# Side-chain changes in a minibinder against a phage tail protein

The target is a phage tail protein from Sphingomonadaceae, possibly a single domain of a larger chain. Its binding site is largely helical, with adjoining loops, and mixes hydrophobic, polar and acidic side chains.

Target sequence: MTDATTIDLRTVTLDTPVMRGEQTIASLQVRKPHGGELRGLSLSALLNLEYVALETLLTRVTIPPLIKQEVASLDPSDLIQLGSEIMDFLLPKAAKEALSPNG

Starting binder, 93 residues: DIDEAYRLFFRLLRIVGRAFREPLSAEELREALRRIRRLERELDRIEADNPRDRKLIRVMKRFFRYKKWIVREMIREAAEEEGEGGGEEEENQ

Here is the predicted structure of the unmutated complex.
Amino acid sequence: MTDATTIDLRTVTLDTPVMRGEQTIASLQVRKPHGGELRGLSLSALLNLEYVALETLLTRVTIPPLIKQEVASLDPSDLIQLGSEIMDFLLPKAAKEALSPNG
Amino acid sequence: DIDEAYRLFFRLLRIVGRAFREPLSAEELREALRRIRRLERELDRIEADNPRDRKLIRVMKRFFRYKKWIVREMIREAAEEEGEGGGEEEENQ
Repeated sequence: MTDATTIDLRTVTLDTPVMRGEQTIASLQVRKPHGGELRGLSLSALLNLEYVALETLLTRVTIPPLIKQEVASLDPSDLIQLGSEIMDFLLPKAAKEALSPNG
Repeated sequence: DIDEAYRLFFRLLRIVGRAFREPLSAEELREALRRIRRLERELDRIEADNPRDRKLIRVMKRFFRYKKWIVREMIREAAEEEGEGGGEEEENQ
């Protein structure tokens, strides 16, 4: 364990757990993508929950890492939740602050 | 009802997805933003019957907030490119 305290992780409790053999994955963590992990992916497609882009990225940034077949089986509510966390990582701080109701 | 929330949410995604894939004018993007705001108001009126659906609607509302910001940025960029081309040439008295 070398750097766990500096990693920004978001926990998502799945509405429909992923079955992996005898194991049940009831929640996932999502980490901030590194720039190299975004290579070949359209940022606009990710931000708009386009499936192919999401599938690719989710196999890279989920903990435990999902495989494509598992992403394909996710409930739509879980895809939306996971996409929300990715969007939160990818939007600049100014975007999030500009939308605050601070008058 | 959660089905209505899904319909509103997928309409949001379709509007923004088109904006990402097509070279829309500033005027077209302003219309898209108005449609998004209308959908957001409809979503605000939906009540969920259970905690899972309430959570999902909260997440959907976050998407609306972020997508409005994104479309506003796209409007700014498009307007600069057009030299205010999306604006009306209203006959002012």

The binder's first helix lies against target S44, N48, L49, P76, S77 and I80. Its third helix runs from target D15, past I80 to D88, toward L91 and L99. Nothing here comes from an assay: all structures and effects on binding are model predictions. Each candidate is built on the baseline, the best design so far, and compared with it.

## F63I+W69I+E91V

On the binder's third helix, F63 touches target L49, I80, G83, S84 and M87, while W69 touches target L91, P92, A95 and L99. Binder E91, in a loop, has no lasting contact. With F63I+W69I+E91V, binding rises, per the model, and all three changes enter the baseline.

I63 keeps target L49, S84 and M87, I69 meets A95, K96 and L99, and V91 stays off the interface. Smaller hydrophobic side chains may let the helix settle better, but no single change can be credited.

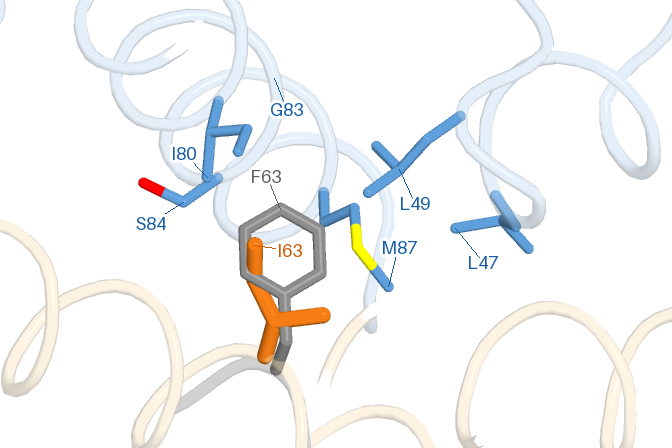
F63I among target L47, L49, I80, G83, S84 and M87, with the old side chain gray, the new one orange and target residues blue. These views use one predicted model apiece and draw its polar contacts as dashes; the text counts only contacts that most of the models share.

## S25T+V59A+K67R

Binder S25 sits in a loop without steady target contact. On the third helix, V59 touches target I80 and Q81, and K67 hydrogen-bonds to target N48 and the L47 backbone while resting against M87. This candidate gives a large predicted loss of affinity and is set aside.

The model cannot place it reliably on the target, so there are no contacts from which to assign blame.

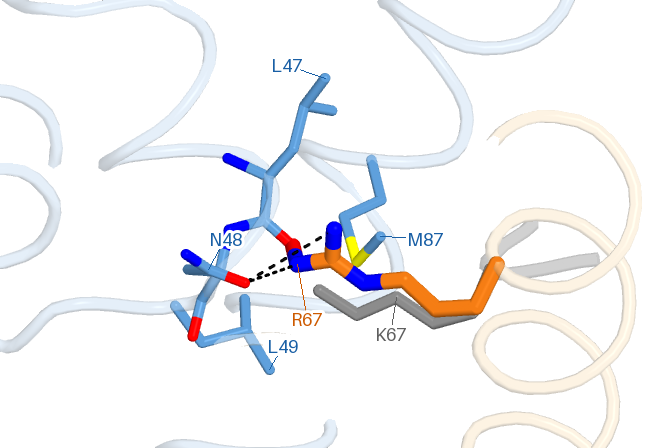
K67R near target L47, N48, L49 and M87.

## L13Q

L13, on the binder's first helix, only grazes target N48 and L49. Compared with the baseline, the binder carrying L13Q shows a predicted gain in affinity, and the change is carried forward.

Q13 hydrogen-bonds to the target's N48 backbone and lies against L49. Glutamine probably suits this spot because its amide reaches a backbone polar group that leucine cannot satisfy.

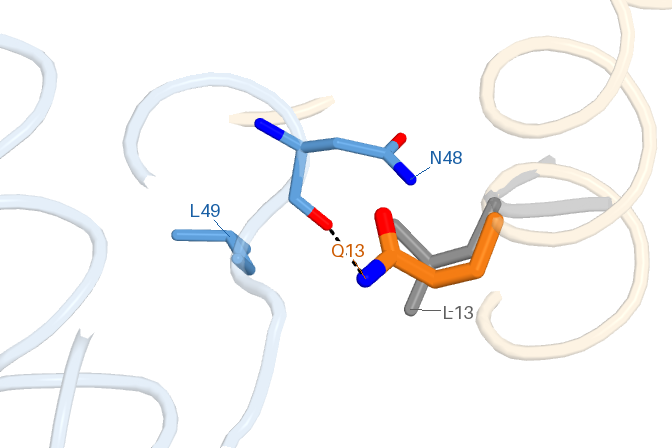
L13Q beside target N48 and L49.

## R52N

R52, on the binder's third helix, touches target D15, forming a salt bridge with it and a hydrogen bond to its backbone. Under R52N, computed affinity holds about steady, and the baseline keeps arginine.

N52 still touches D15 but makes neither bond, and binder R62 loses its salt bridge to target D88. These ion pairs seem to add little, perhaps because water competes well for exposed charges.

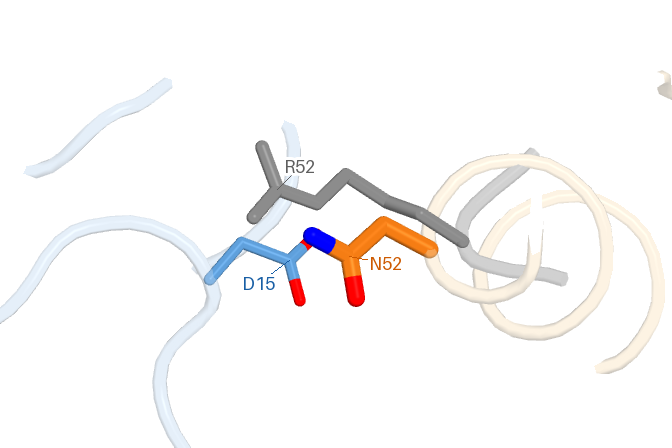
R52N beside target D15.

## Q13N

Binder Q13 hydrogen-bonds to the target's N48 backbone and touches L49. The computational screen predicts that Q13N weakens binding, so glutamine stays.

N13 only brushes N48. Asparagine offers the same amide on a chain one carbon shorter, which suggests that this position needs reach as well as polarity.

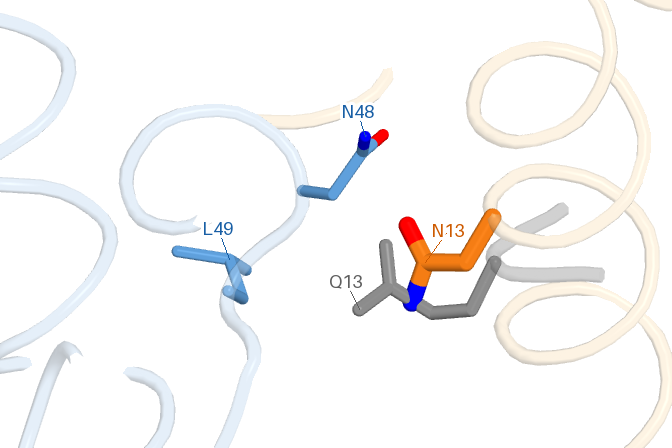
Q13N near target N48 and L49.

## R52K+K55R+Y66N

On the binder's third helix, R52 and K55 both pair with target D15, and K55 also hydrogen-bonds to target Q81 and the T13 backbone. Binder Y66 covers target M87, D88, L91 and K96, with a hydrogen bond to D88. With all three changes, modelled binding drops, and the baseline stands.

K52 merely touches D15, R55 keeps only the salt bridge, and N66 reaches only L91. Since R52N gave up similar bonds harmlessly, the lost ring or the lost K55 hydrogen bonds are likelier causes, though neither is isolated here.

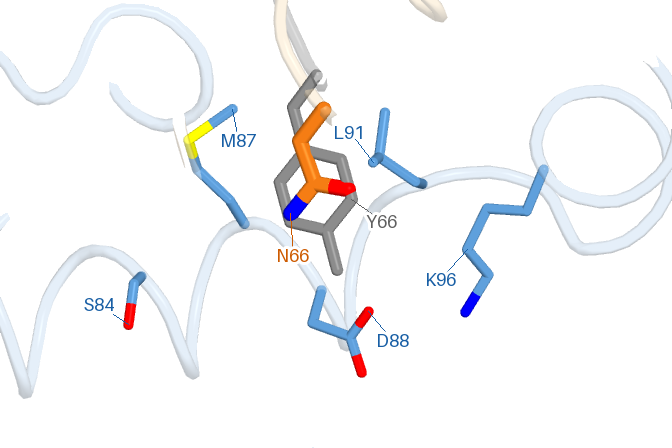
Y66N near target S84, M87, D88, L91 and K96.

## Y6A

Y6, on the binder's first helix, rests against target P76 and I80. The Y6A candidate gives a large predicted loss of affinity and is not kept.

A6 makes no lasting target contact, and binder R52 loses its salt bridge to target D15. The tyrosine ring probably anchors this end of the helix by covering nonpolar surface that a methyl group cannot reach.

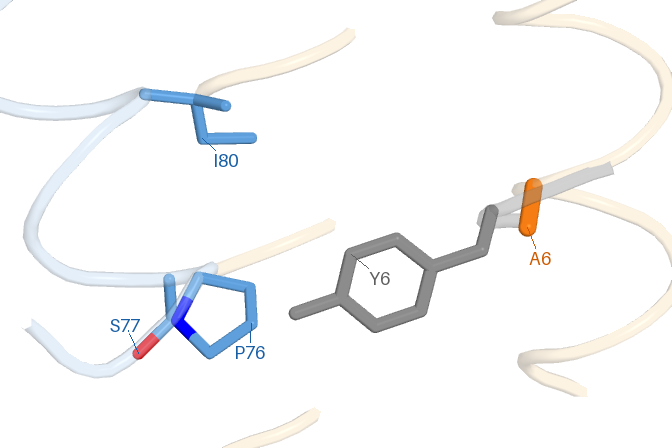
Y6A near target P76, S77 and I80.

## R65K

R65, on the binder's third helix, makes only glancing contact with target L99. Relative to the baseline, R65K shows essentially no change in predicted affinity and is not adopted.

K65 lies more fully against L99. Both residues offer a positive charge on a flexible chain, and this peripheral position seems to accept either.

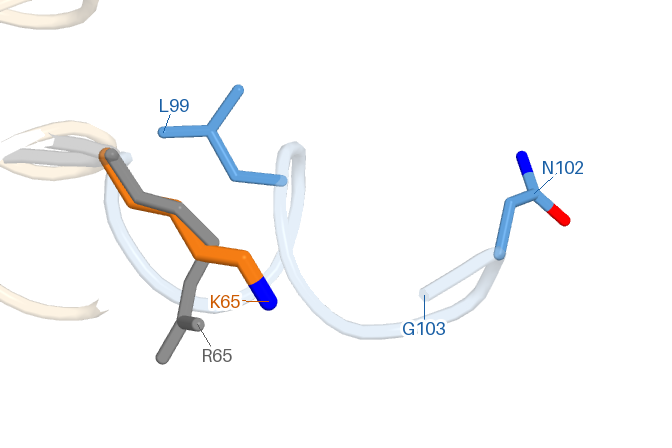
R65K near target L99, N102 and G103.

## M74H

M74, farther along the binder's third helix, has no steady contact with the target. Under M74H, expected affinity stays about level, and methionine remains.

H74 is also off the interface, which probably explains the result. Binder Y6 loses touch with target P76, and binder I70 with target L91, at no evident cost.

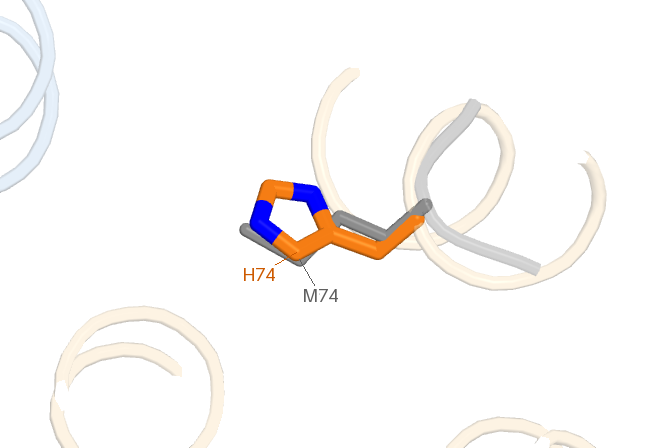
M74H, with no target residue close enough to be drawn.

## Y6K+Q13Y+R62H

Binder Y6 touches target P76 and I80, and binder Q13 bonds to the target's N48 backbone. On the third helix, R62 forms salt bridges with target E85 and D88 but sits near the like-charged target R10. The screen predicts that Y6K+Q13Y+R62H greatly weakens binding, and the candidate is dropped.

No dependable bound arrangement emerges. Replacing Y6 and Q13 was each costly in earlier single changes, so both are suspects, while the effect of R62H is unknown.

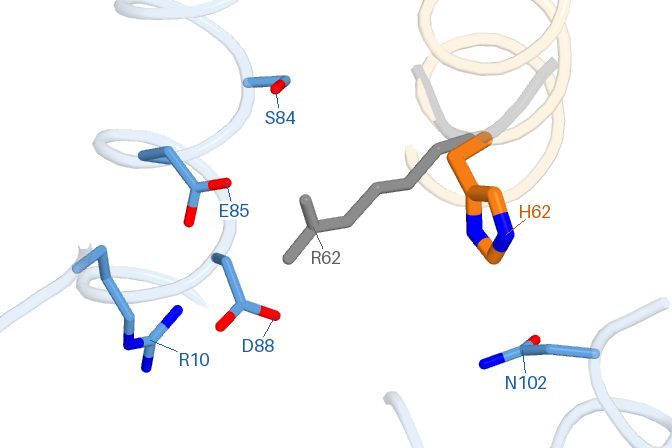
R62H, laid onto the earlier design's pose, near target R10, S84, E85, D88 and N102.

## Y66F

Binder Y66 lies across target M87, D88, L91 and K96, and its hydroxyl hydrogen-bonds to D88. With Y66F, binding holds roughly steady in the model, and the baseline keeps tyrosine.

F66 covers the same residues without that bond, while binder R62 gains a hydrogen bond to target S84. The ring appears to matter more than its hydroxyl.

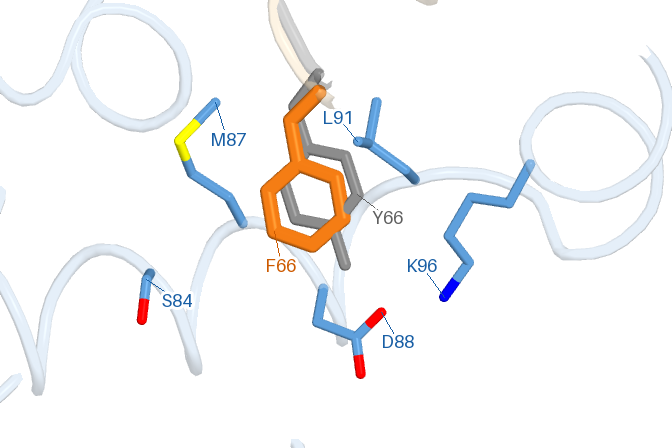
Y66F among target S84, M87, D88, L91 and K96.

## Y66R

The next change again replaces binder Y66, with its broad contact from target M87 to K96 and its hydrogen bond to D88. Y66R gives a large predicted loss of affinity and is discarded.

R66 forms a salt bridge with D88 and still touches M87 and L91, but loses K96. Far away, binder Y6 loses target P76 and I80, hinting that the whole binder shifts. A flexible, charged chain is probably a poor substitute for a flat ring over methionine and leucine, even with an acid nearby.

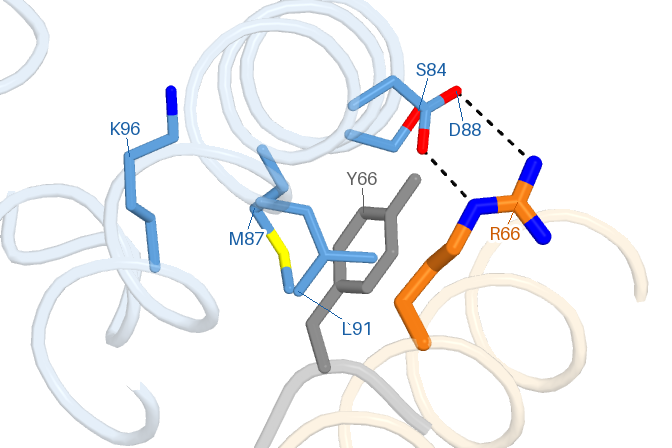
Y66R among target S84, M87, D88, L91 and K96.

## I63H

I63, in the middle of the binder's third helix, touches target L49, S84 and M87. Against the baseline, the binder carrying I63H shows a loss of predicted affinity, so isoleucine stays.

H63 touches target L49, G83 and S84 and hydrogen-bonds to the I80 backbone, but loses M87. Although the first helix gains contacts too, these may not repay the cost of burying a polar ring in a largely hydrophobic spot.

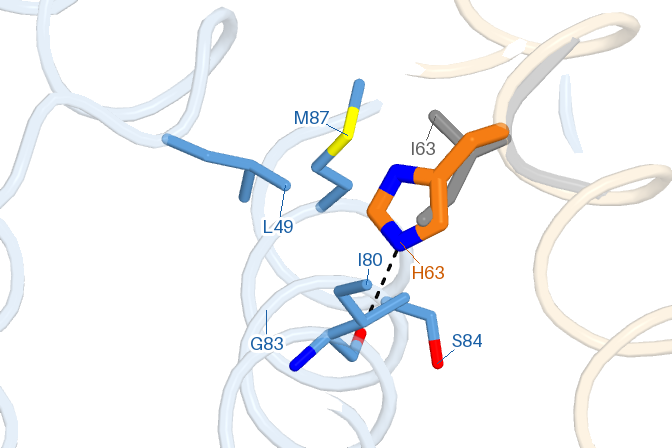
I63H among target L49, I80, G83, S84 and M87.

## F9H

F9, on the binder's first helix, touches target I80. Under F9H, computed affinity goes up, and the change joins the baseline.

H9 also touches I80, so the visible differences lie elsewhere. Binder Q13 gains hydrogen bonds from its own backbone to target N48 and to the backbone of target L49, and binder V16 meets N48. Binder K67 loses its bond to the target's L47 backbone. The smaller ring may let the first helix sit closer to N48 and L49.

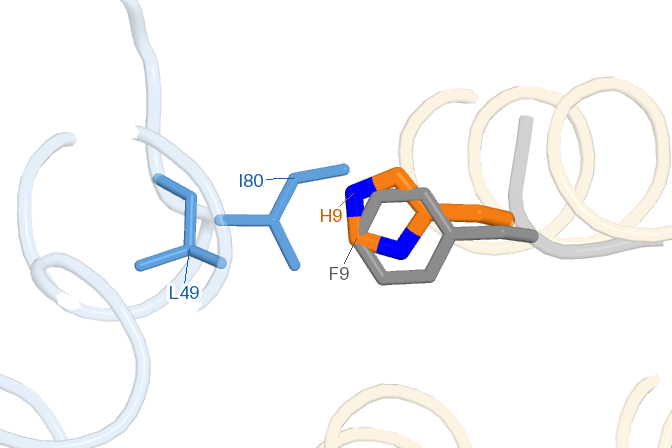
F9H near target L49 and I80.

## H9Y

Binder H9 rests on target I80, one helical turn from Q13. The screen predicts that H9Y weakens binding, and histidine is retained.

Y9 still touches I80, but the contacts that binder Q13 and V16 had just gained disappear, and the K67 bond to target L47 returns. Tyrosine thus behaves much like phenylalanine, supporting the inference that a larger ring holds this helix away from its partners.

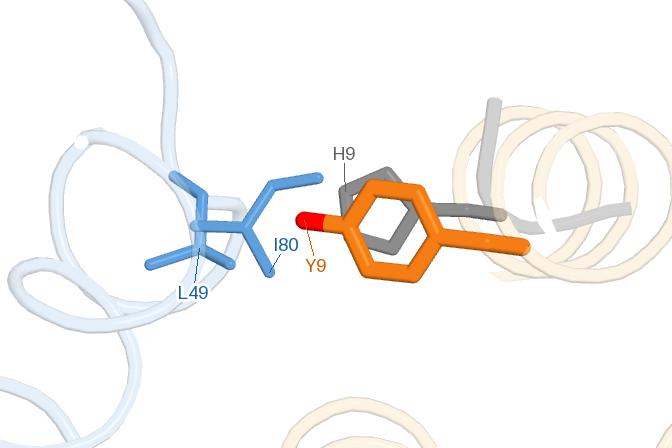
H9Y near target L49 and I80.

## V59A

V59, on the binder's third helix, touches target I80 and Q81. With V59A alone, modelled binding is about unchanged, and valine stays in the baseline.

A59 keeps only Q81, and binder K55 loses its hydrogen bond to that residue. Binder M60 now touches target I80, which may make up for the trimmed side chain.

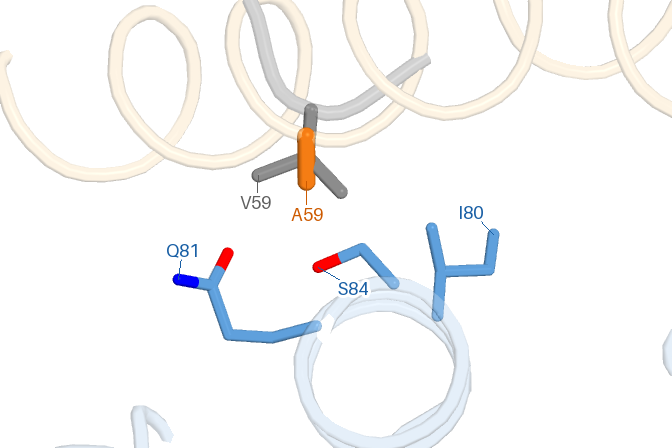
V59A near target I80, Q81 and S84.

## K67R

Binder K67 now hydrogen-bonds to both the side chain and backbone of target N48, and lies against N48 and M87. K67R alone gives a predicted loss of affinity and is not kept.

R67 bonds to the target's L47 and N48 backbones but gives up the N48 side-chain bond and the M87 contact. Lysine's compact tip probably fits better than the broad guanidinium group. This change may have contributed to the S25T+V59A+K67R result, although that candidate had a different baseline.

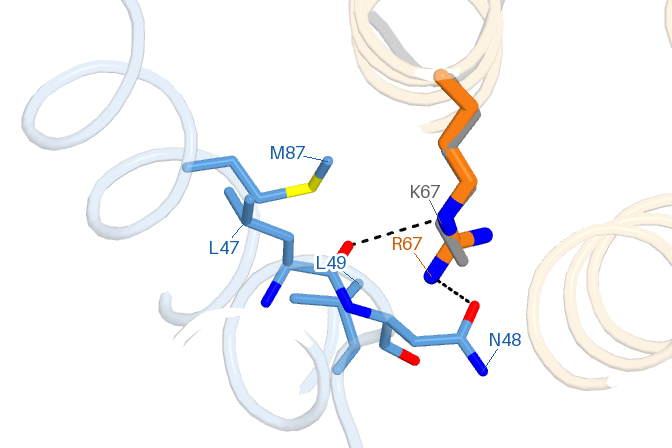
K67R among target L47, N48, L49 and M87.

## H9Y+R62Y+Y66F

Binder H9 touches target I80, binder R62 now hydrogen-bonds to target S84 and pairs with E85, and binder Y66 covers target M87, D88, L91 and K96. Compared with the baseline, H9Y+R62Y+Y66F shows a large loss of predicted affinity and is set aside.

The model finds no trustworthy placement for it. H9Y was unfavorable alone and Y66F about neutral, so the greater loss may reflect R62Y or the combination.

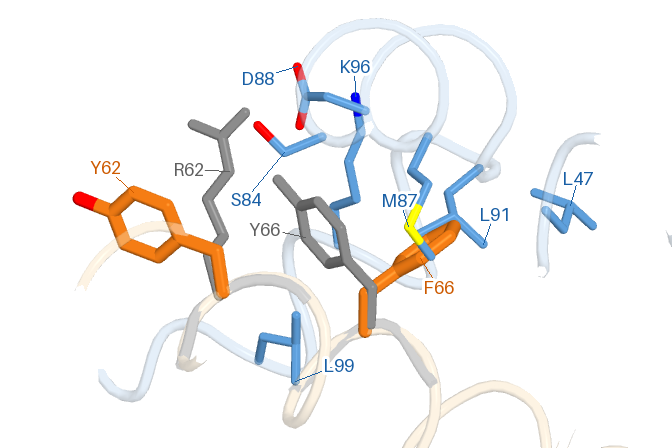
Y66F and R62Y, laid onto the earlier design's pose, near target L47, S84, M87, D88, L91, K96 and L99.

## The resulting design

The best design carries F9H+L13Q+F63I+W69I+E91V. It is predicted to bind far better than the starting binder, and its interface is modelled with confidence.

Final sequence: DIDEAYRLHFRLQRIVGRAFREPLSAEELREALRRIRRLERELDRIEADNPRDRKLIRVMKRIFRYKKIIVREMIREAAEEEGEGGGEEEVNQ

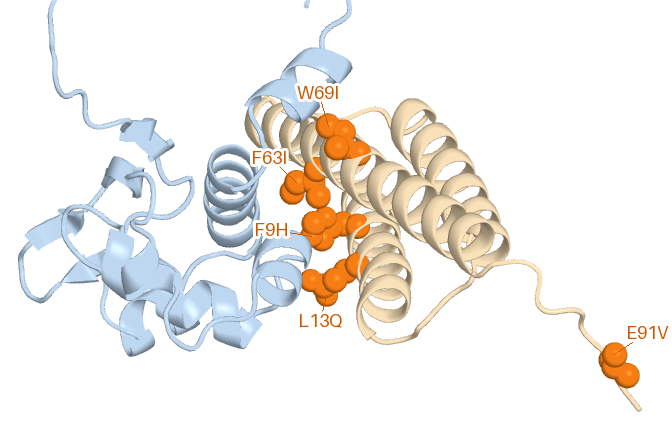
The whole final complex, with the target pale blue, the binder pale orange and side chains that differ from the start as orange spheres.

## What this target wants from a binder

On the binder's first helix, the predictions favor tyrosine at position 6 to cover target P76 and I80, a compact histidine at 9, and glutamine at 13, long enough to reach the target backbone at N48 and L49.

On the third helix, they favor hydrophobic isoleucine at 63 against target L49 and M87, either tyrosine or phenylalanine at 66 over M87 and L91, and lysine at 67 to engage N48. Isoleucine at 69 lies against target A95 and L99, though its own contribution is untested. Binder positions 52, 59, 65 and 74 tolerate the single changes tried.

The predictions argue against shortening binder residues 6 or 13, enlarging the ring at 9, placing histidine at 63, or using arginine at 66 or 67. Across these candidates, fit and reach appear to count for more than an added salt bridge.